A binder for this site on a MerR family transcriptional regulator has a mixed surface to match. Leucine and valine side chains lie along a helix among acidic and basic residues, and nearby a glycine-containing loop sits between aspartates. Covering the nonpolar parts means also accommodating their charged neighbours.

Target sequence: MRIGELAARAGTTTRTLRYYESRGLLPARRGSNGYRTYDEDDLKLLRQIRTLQDFGFDLEETRPFVECLRAGHPQGDACPASLAVYRRKLGELDALIEELRSVREQVGGQLARAERARDGLAAEAAVPGGPEPVCELGGRTQ

Starting minibinder: MSASAKILILLIIGASGIEEEISKGELRELRKEIKENMKKIKKSSKLSLLKAVAMNLLKAAIKKGNKKLIKFFEGVKEDFDKRIDELYRAKQ

Modelled complex:
């Protein structure tokens, strides 16, 4: 098939395909007429790249999967190098999840402290000369 | 808090506009702040992960037909793509 048909079947643009080709992720083959030609194996490689990018893998992170498929494996994640990419991505996800959990915990602490201060202020407001309310924020975003 | 976590929080604030009214001015400021934090990230793998989160939120905005949020997340996608390309070119 020509580059235009490949792009359409993969749901992308010919510019994107040329970019992948320039990065060595899509083979550059020409037919007898001099036009770029592609087959169903190329479509499989392209679909692998696009699926991984949809899950947040960088374009260079897709290379071990592409190489695994080119080596004749039925799935791009059949190779140890592909599994290593999965493990690194999971590590990145775990770190980000923990950071968000920590922010959630900090906000929860600020809420609890503010609620206690408001309750204490309400109780002291029934006593003449009670202290002025104080707002403390120990979990502000930078 | 890391630039990655700040971007995620800003994306969540933008996404609150699916259920609540959010002005075009507020979205513009959110996009600007997201872009500023992208500059602090030196790993394209982290940017690609955050981009995928933004693209899932774009899908939600499309499903609701919220044109302001669709434009916002499409702009954020463009900002991610530009920054990722900058990091790739810097390594060449």
């Amino acid at each position: 098939m020509r580059i235009g048909e490949l792009a359409a079947r993969a749901g992308t643009t010919t510019r994107t395909l040329r970019y992948y080709e320039s990065r060595g992720l899509l083979p550059a083959r020409r037919g007898s007429n001099g036009y770029r030609t592609y087959d169903e194996d190329d479509l499989k490689l392209l679909r692998q790249i696009r699926t991984l990018q949809d899950f947040g893998f960088d374009l260079e992170e897709t290379r071990p999967f592409v190489e695994c498929l080119r080596a004749g494996h039925p799935q791009g994640d059949a190779c140890p190098a592909s599994l290593a990419v999965y493990r690194r991505k999971l590590g990145e996800l775990d770190a980000l999840i923990e950071e968000l959990r920590s922010v959630r915990e900090q906000v929860g602490g600020q809420l609890a402290r503010a609620e206690r201060a408001r309750d204490g202020l309400a109780a002291e407001a029934a006593v003449p000369g009670g202290p002025e309310p104080v707002c403390e924020l120990g979990g502000r975003t930078q | 808090m890391s630039a990655s976590a700040k971007i995620l929080i800003l994306l969540i604030i933008g996404a609150s506009g699916i259920e609540e009214e959010i002005s075009k001015g507020e979205l513009r400021e959110l996009r600007k702040e997201i872009k500023e934090n992208m500059k602090k990230i030196k790993k394209s793998s982290k940017l690609s992960l955050l981009k995928a989160v933004a693209m899932n939120l774009l899908k939600a905005a499309i499903k609701k037909g919220n044109k302001k949020l669709i434009k916002f997340f499409e702009g954020v996608k463009e900002d991610f793509d530009k920054r990722i390309d900058e990091l790739y070119r810097a390594k060449q």

All structures and binding changes here are computed predictions, and none is an experimental observation. Each variant is made from the running best and compared with it, and mutations are always in the binder.

## Variant 1: positions 5 and 48

Ala5, in the first helix, rests against target Glu99, and Ser48, in the third, hydrogen-bonds to target Asp58. Ala5→Asn with Ser48→Lys: a far worse binder, by prediction. No reliable bound arrangement emerges. Lysine complements aspartate in charge but may be too long for the serine's place, though the asparagine could also be responsible.

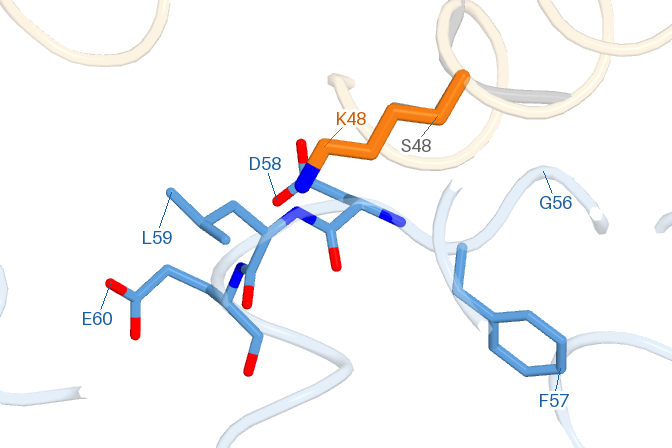
Ser48→Lys overlaid on the earlier pose near target Asp58, with the old side chain gray, the new one orange and target residues blue. The close-ups each come from a single predicted structure, whose polar contacts are dashed; some don't hold up in repeat predictions, and the text doesn't count them.

## Variant 2: positions 9, 43 and 68

Ile9 grazes target Val103, while Lys43 and Lys68 have no lasting target contact. The combined Ile9→Val, Lys43→Asp and Lys68→Glu substitution is roughly neutral for predicted affinity, and is not kept. Val9 still grazes Val103. Asp43 lies near the like-charged target Glu92, a cost perhaps offset by new hydrogen bonds from binder Ser45 to target Glu61 and Lys89.

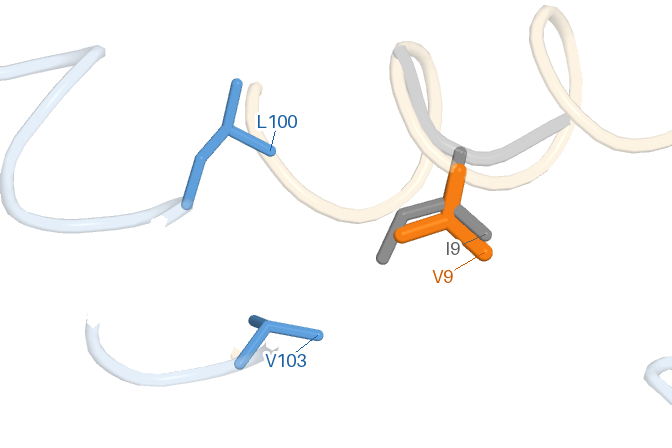
Ile9→Val beside target Leu100 and Val103.

## Variant 3: positions 6 and 44

Lys6 does not engage the target, whereas Ser44 hydrogen-bonds to target Asp58. In this model, Lys6→Leu with Ser44→Glu appears to leave the binder much worse at binding. The complex has no dependable structure. Plausibly, replacing a small hydrogen-bond donor with a longer acid both crowds and repels Asp58.

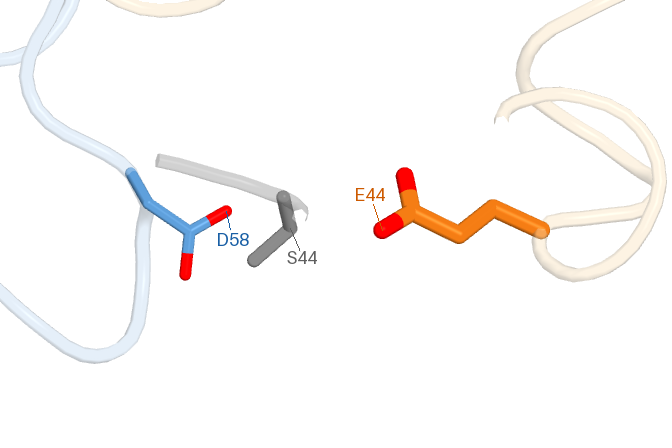
Ser44→Glu overlaid on the earlier pose beside target Asp58.

## Variant 4: positions 4, 44 and 45

Ser4 brushes target Leu96, Ser44 bonds to target Asp58, and Ser45 hydrogen-bonds to target Glu92 and, through backbone, Lys89. The Ser4→Glu, Ser44→Lys, Ser45→Asp variant is predicted to bind far less strongly. Its placement is uncertain. Both charges have now fared poorly at position 44, suggesting a size limit, but neither is tested alone, and Asp45 could repel Glu92.

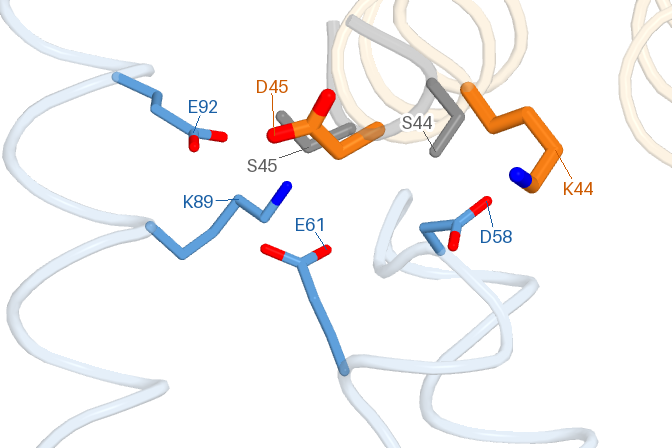
Ser45→Asp and Ser44→Lys with target Asp58, Glu61, Lys89 and Glu92.

## Variant 5: positions 38 and 85

Met38, in the second helix, has no regular target partner, and Asp85, in the fourth, just reaches target Tyr19. Were the binder to take on Met38→Ile and Asp85→Glu, the expected result would be improved binding. Glu85 hydrogen-bonds to Tyr19, perhaps helped by its extra methylene, while Ile38 stays off the interface. Both mutations enter the running best.

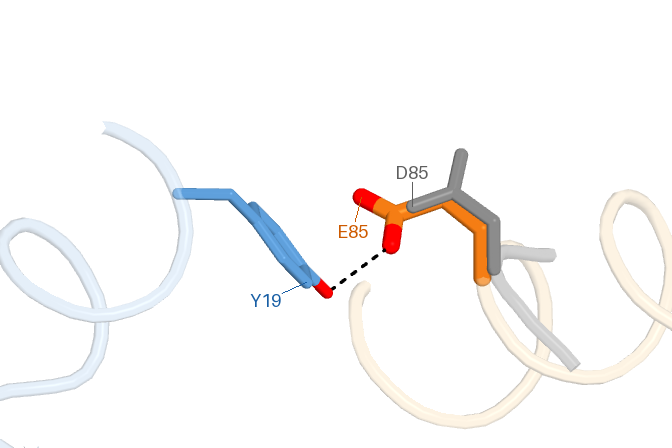
Asp85→Glu beside target Tyr19.

## Variant 6: positions 5 and 52

Ala5 now only skims target Glu99, and Ala52, in the third helix, lightly meets target Asp54, Phe55 and Gly56. Relative to the running best, Ala5→Glu with Ala52→Phe strengthens the predicted association, and both are kept.

Phe52 lies firmly against that stretch, where glycine's lack of a side chain probably lets a flat ring approach. Glu5 leans on Glu99 and hydrogen-bonds to target Ser102. Binder Ser4 replaces Ser2 in bonding to Glu99, and binder Lys46 forms a salt bridge with it, while backbone hydrogen bonds to target Lys89 and Gly56 disappear.

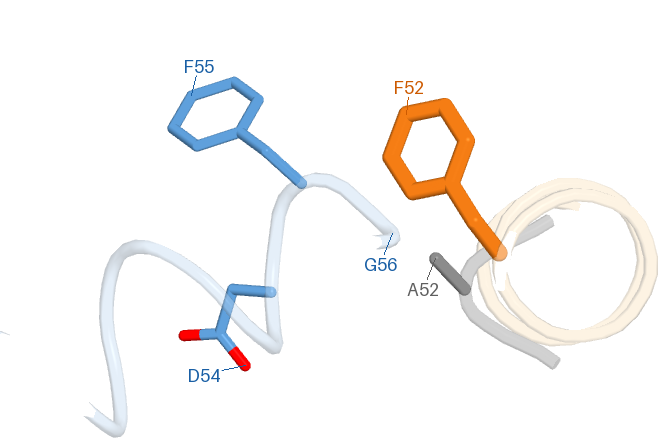
Ala52→Phe with target Asp54, Phe55 and Gly56.

## Variant 7: positions 52 and 85

Phe52 covers target Asp54 through Gly56, and Glu85 both contacts and hydrogen-bonds to target Tyr19. Phe52→Ala with Glu85→Asp: a worse predicted binder. Ala52 scarcely reaches its partners, and binder Leu8 slips off target Leu96. Asp85 keeps the hydrogen bond without the close packing, so reduced surface contact is the likelier cause.

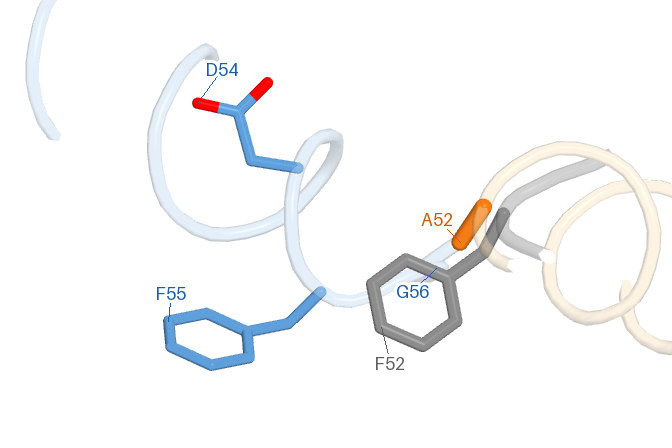
Phe52→Ala with target Asp54, Phe55 and Gly56.

## Variant 8: positions 26, 50 and 52

Glu26 has no persistent target contact, Leu50 grazes target Leu96, and Phe52 covers target Asp54 through Gly56. The Glu26→Arg, Leu50→Phe and Phe52→Ile substitution greatly reduces predicted affinity. No trustworthy complex results. Reshaping nearby side chains on the third helix may spoil its fit, but the effects cannot be separated here.

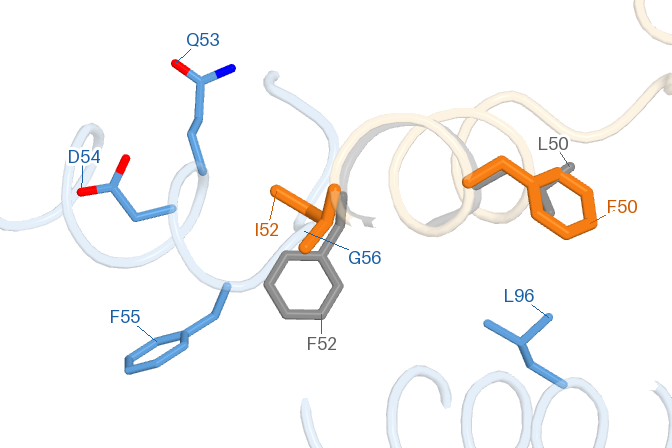
Phe52→Ile and Leu50→Phe with target Gln53 through Gly56 and Leu96.

## Variant 9: positions 2, 8 and 52

Ser2 brushes target Glu99, Leu8 nestles against target Leu96 and Leu100, and Phe52 lies over target Asp54 through Gly56. In this model, Ser2→His, Leu8→Trp and Phe52→Ile appear to leave the binder far worse at binding. His2 makes no lasting contact, Trp8 retains both leucines, and Ile52 loses Asp54. Binder Tyr88 gains contact with target Glu60, but binder Ser48 loses its bond to target Asp58, suggesting a poorer fit along the loop.

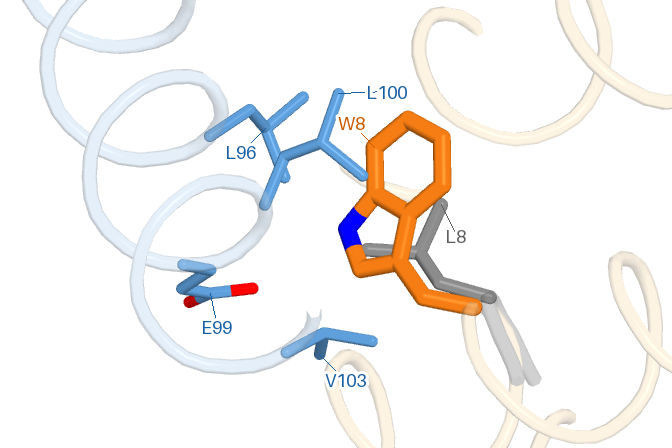
Leu8→Trp with target Leu96, Glu99, Leu100 and Val103.

## Variant 10: position 1

Met1, at the binder's amino terminus, lightly touches target Gln106. The Met1→Gln variant probably binds more strongly, according to the model, and becomes the running best. Gln1 touches Gln106 just as lightly, so the contacts do not explain the gain, although an amide suits a polar neighbour.

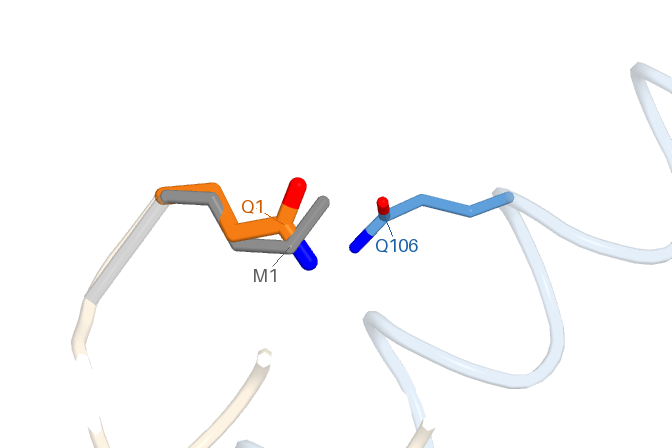
Met1→Gln beside target Gln106.

## Variant 11: positions 52, 53 and 85

Phe52 covers target Asp54 through Gly56, Val53 skims target Leu96, and Glu85 bonds to target Tyr19. Were the binder to take on Phe52→Tyr, Val53→Ile and Glu85→Lys, the predicted result would be a large loss of binding. Tyr52 keeps the ring's contacts and Ile53 settles against Leu96, but Lys85 leaves Tyr19. Binder Tyr88 shifts from target Arg23 to Asp58 and Leu59. This points toward the lysine, without excluding the other mutations.

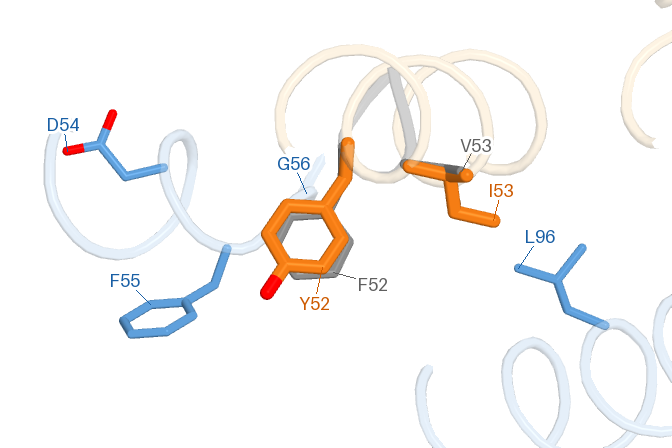
Phe52→Tyr and Val53→Ile with target Asp54 through Gly56 and Leu96.

## Variant 12: positions 9 and 63

Ile9 now sits snugly against target Val103, and Lys63 has no regular partner. Relative to the running best, Ile9→Lys with Lys63→Ala weakens the predicted association. Lys9 still contacts Val103, Ala63 remains uninvolved, and binder Glu5 gains a hydrogen bond to target Gln106. The contacts show no clear cause, though a charge beside valine may be costly.

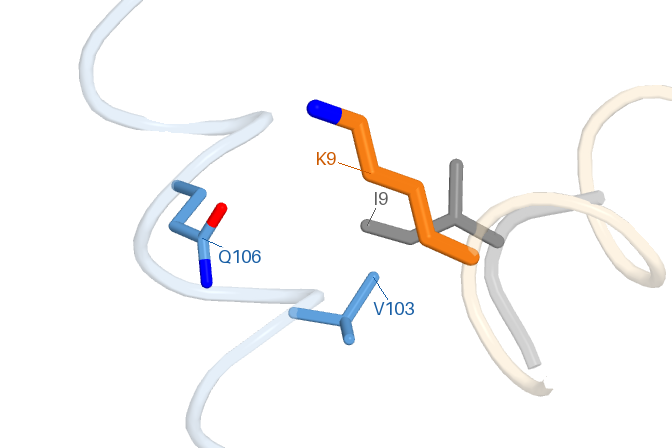
Ile9→Lys with target Val103 and Gln106.

## Variant 13: positions 11, 45 and 57

Leu11 and Leu57 do not engage the target, while Ser45 hydrogen-bonds to target Glu92. Leu11→Met, Ser45→Arg and Leu57→Phe: a better binder by prediction, and all are carried forward. Arg45 stretches along target Glu61, Arg88 and Glu92, forming a salt bridge with Glu92. These contacts probably outweigh repulsion from Arg88. Met11 and Phe57 stay off the interface but could contribute through the fold.

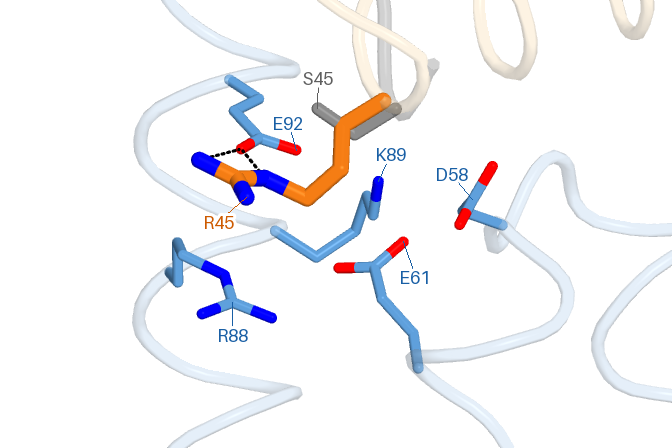
Ser45→Arg with target Asp58, Glu61, Arg88, Lys89 and Glu92.

## Variant 14: positions 4 and 49

Ser4 hydrogen-bonds to target Glu99, and Leu49 rests against target Glu92. The Ser4→Gln and Leu49→Phe substitution sharply reduces predicted affinity. The binder finds no convincing position on the target. Both replacements are larger, so either may overfill a close contact.

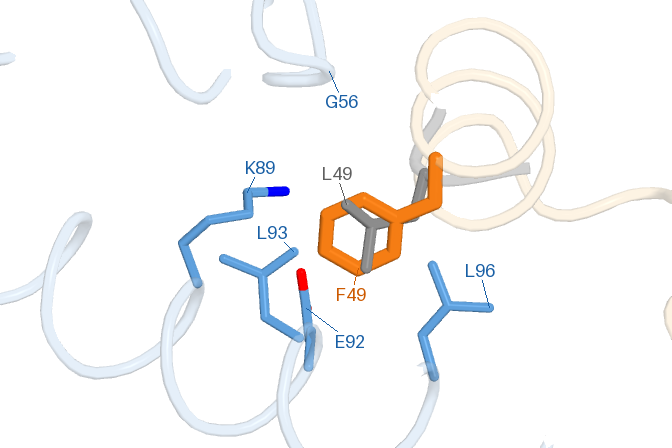
Leu49→Phe with target Gly56, Lys89, Glu92, Leu93 and Leu96.

## Variant 15: position 8

Leu8 contacts target Leu96 and Leu100. In this model, Leu8→Lys appears to leave the binder much worse at binding. Lys8 abandons both leucines and merely brushes target Val103. Binder Gln1 loses the hydrogen bond it has by now formed with target Gln106, and binder Ser4 and Glu5 lose their hold on target Glu99, although binder Tyr88 gains a bond to target Asp58. The nonpolar patch probably cannot accommodate a charge, which unseats the first helix.

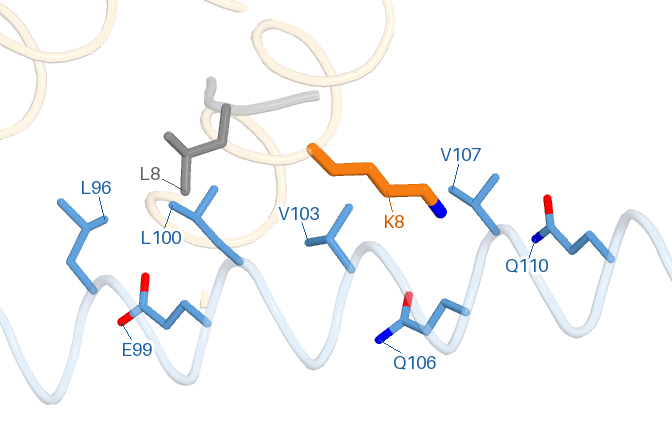
Leu8→Lys with target residues including Leu96, Glu99, Leu100 and Val103.

## Variant 16: position 52

Phe52 spans target Asp54, Phe55 and Gly56. The Phe52→Ile variant is expected to bind far less strongly. Ile52 keeps Phe55 and Gly56 but loses Asp54. Binder Leu8 and Ile9 lose target Leu96 and Leu137, respectively, while binder Ile13 meets target Gly138. A branched side chain seemingly cannot lie as the flat ring does, and this alone could account for the losses in variants 8 and 9.

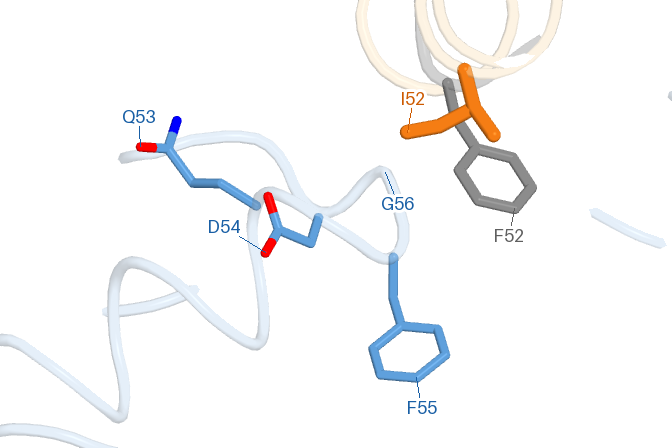
Phe52→Ile with target Gln53, Asp54, Phe55 and Gly56.

## Variant 17: positions 5, 9 and 45

Glu5 contacts target Glu99 and Ser102, Ile9 touches target Val103 and Leu137, and Arg45 forms a salt bridge with target Glu92. Were the binder to take on Glu5→Ala, Ile9→Val and Arg45→Ser, the modelled result would be a large loss of binding. Ala5 loses Ser102, Val9 loses Leu137, and Ser45 keeps only a hydrogen bond to Glu92. Binder Gln1, Ser4 and Glu33 also lose their bonds to target Gln106, Glu99 and Arg140. The shorter side chains probably give up too much contact together.

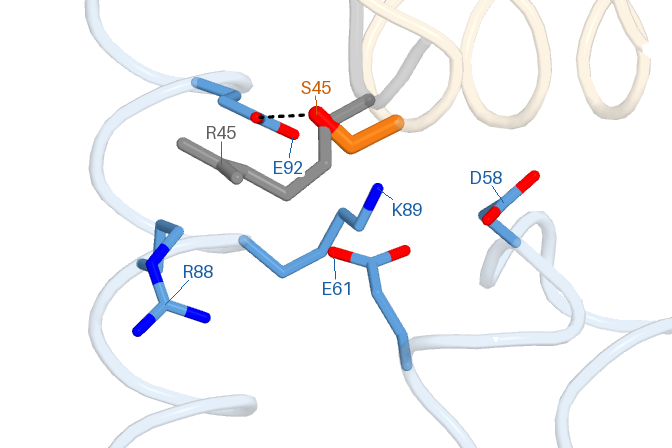
Arg45→Ser with target Asp58, Glu61, Arg88, Lys89 and Glu92.

## What the target asks for

The best design overall is variant 13, which has a confidently modelled interface and is predicted to bind far better than the start. It carries Met1→Gln, Ala5→Glu, Leu11→Met, Met38→Ile, Ser45→Arg, Ala52→Phe, Leu57→Phe and Asp85→Glu.

Final sequence: QSASEKILILMIIGASGIEEEISKGELRELRKEIKENIKKIKKSRKLSLLKFVAMNFLKAAIKKGNKKLIKFFEGVKEDFDKRIEELYRAKQ

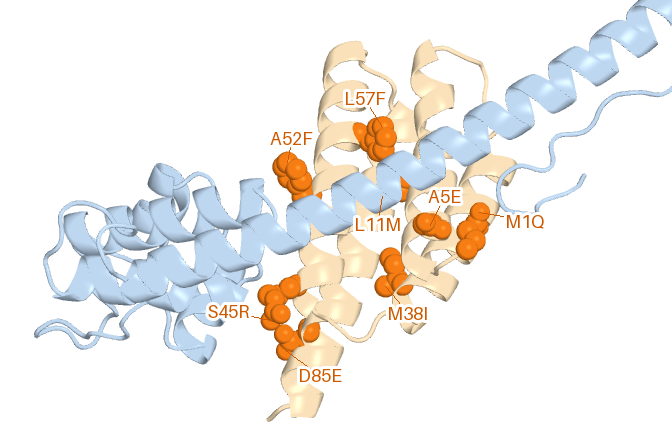
The final complex, with the target pale blue, the binder pale orange and side chains that differ from the start as orange spheres.

The clearest preferences come from single mutations. The predictions favor leucine over lysine at binder position 8, against target Leu96 and Leu100, and phenylalanine over isoleucine at 52, across target Asp54 through Gly56. They also favor glutamine over methionine at position 1, near target Gln106.

The remaining advice rests on combined mutations and is less certain. The predictions favor small hydrogen-bond donors at 44 and 48 for target Asp58, and at 4 for target Glu99. Longer polar side chains suit position 5 (glutamate, to target Ser102), 45 (arginine, to target Glu92) and 85 (glutamate, to target Tyr19). Isoleucine suits position 9, against target Val103 and Leu137. Avoid charge on the nonpolar patch, long side chains beside Asp58, extra bulk at 4 and 49, and lysine at 85.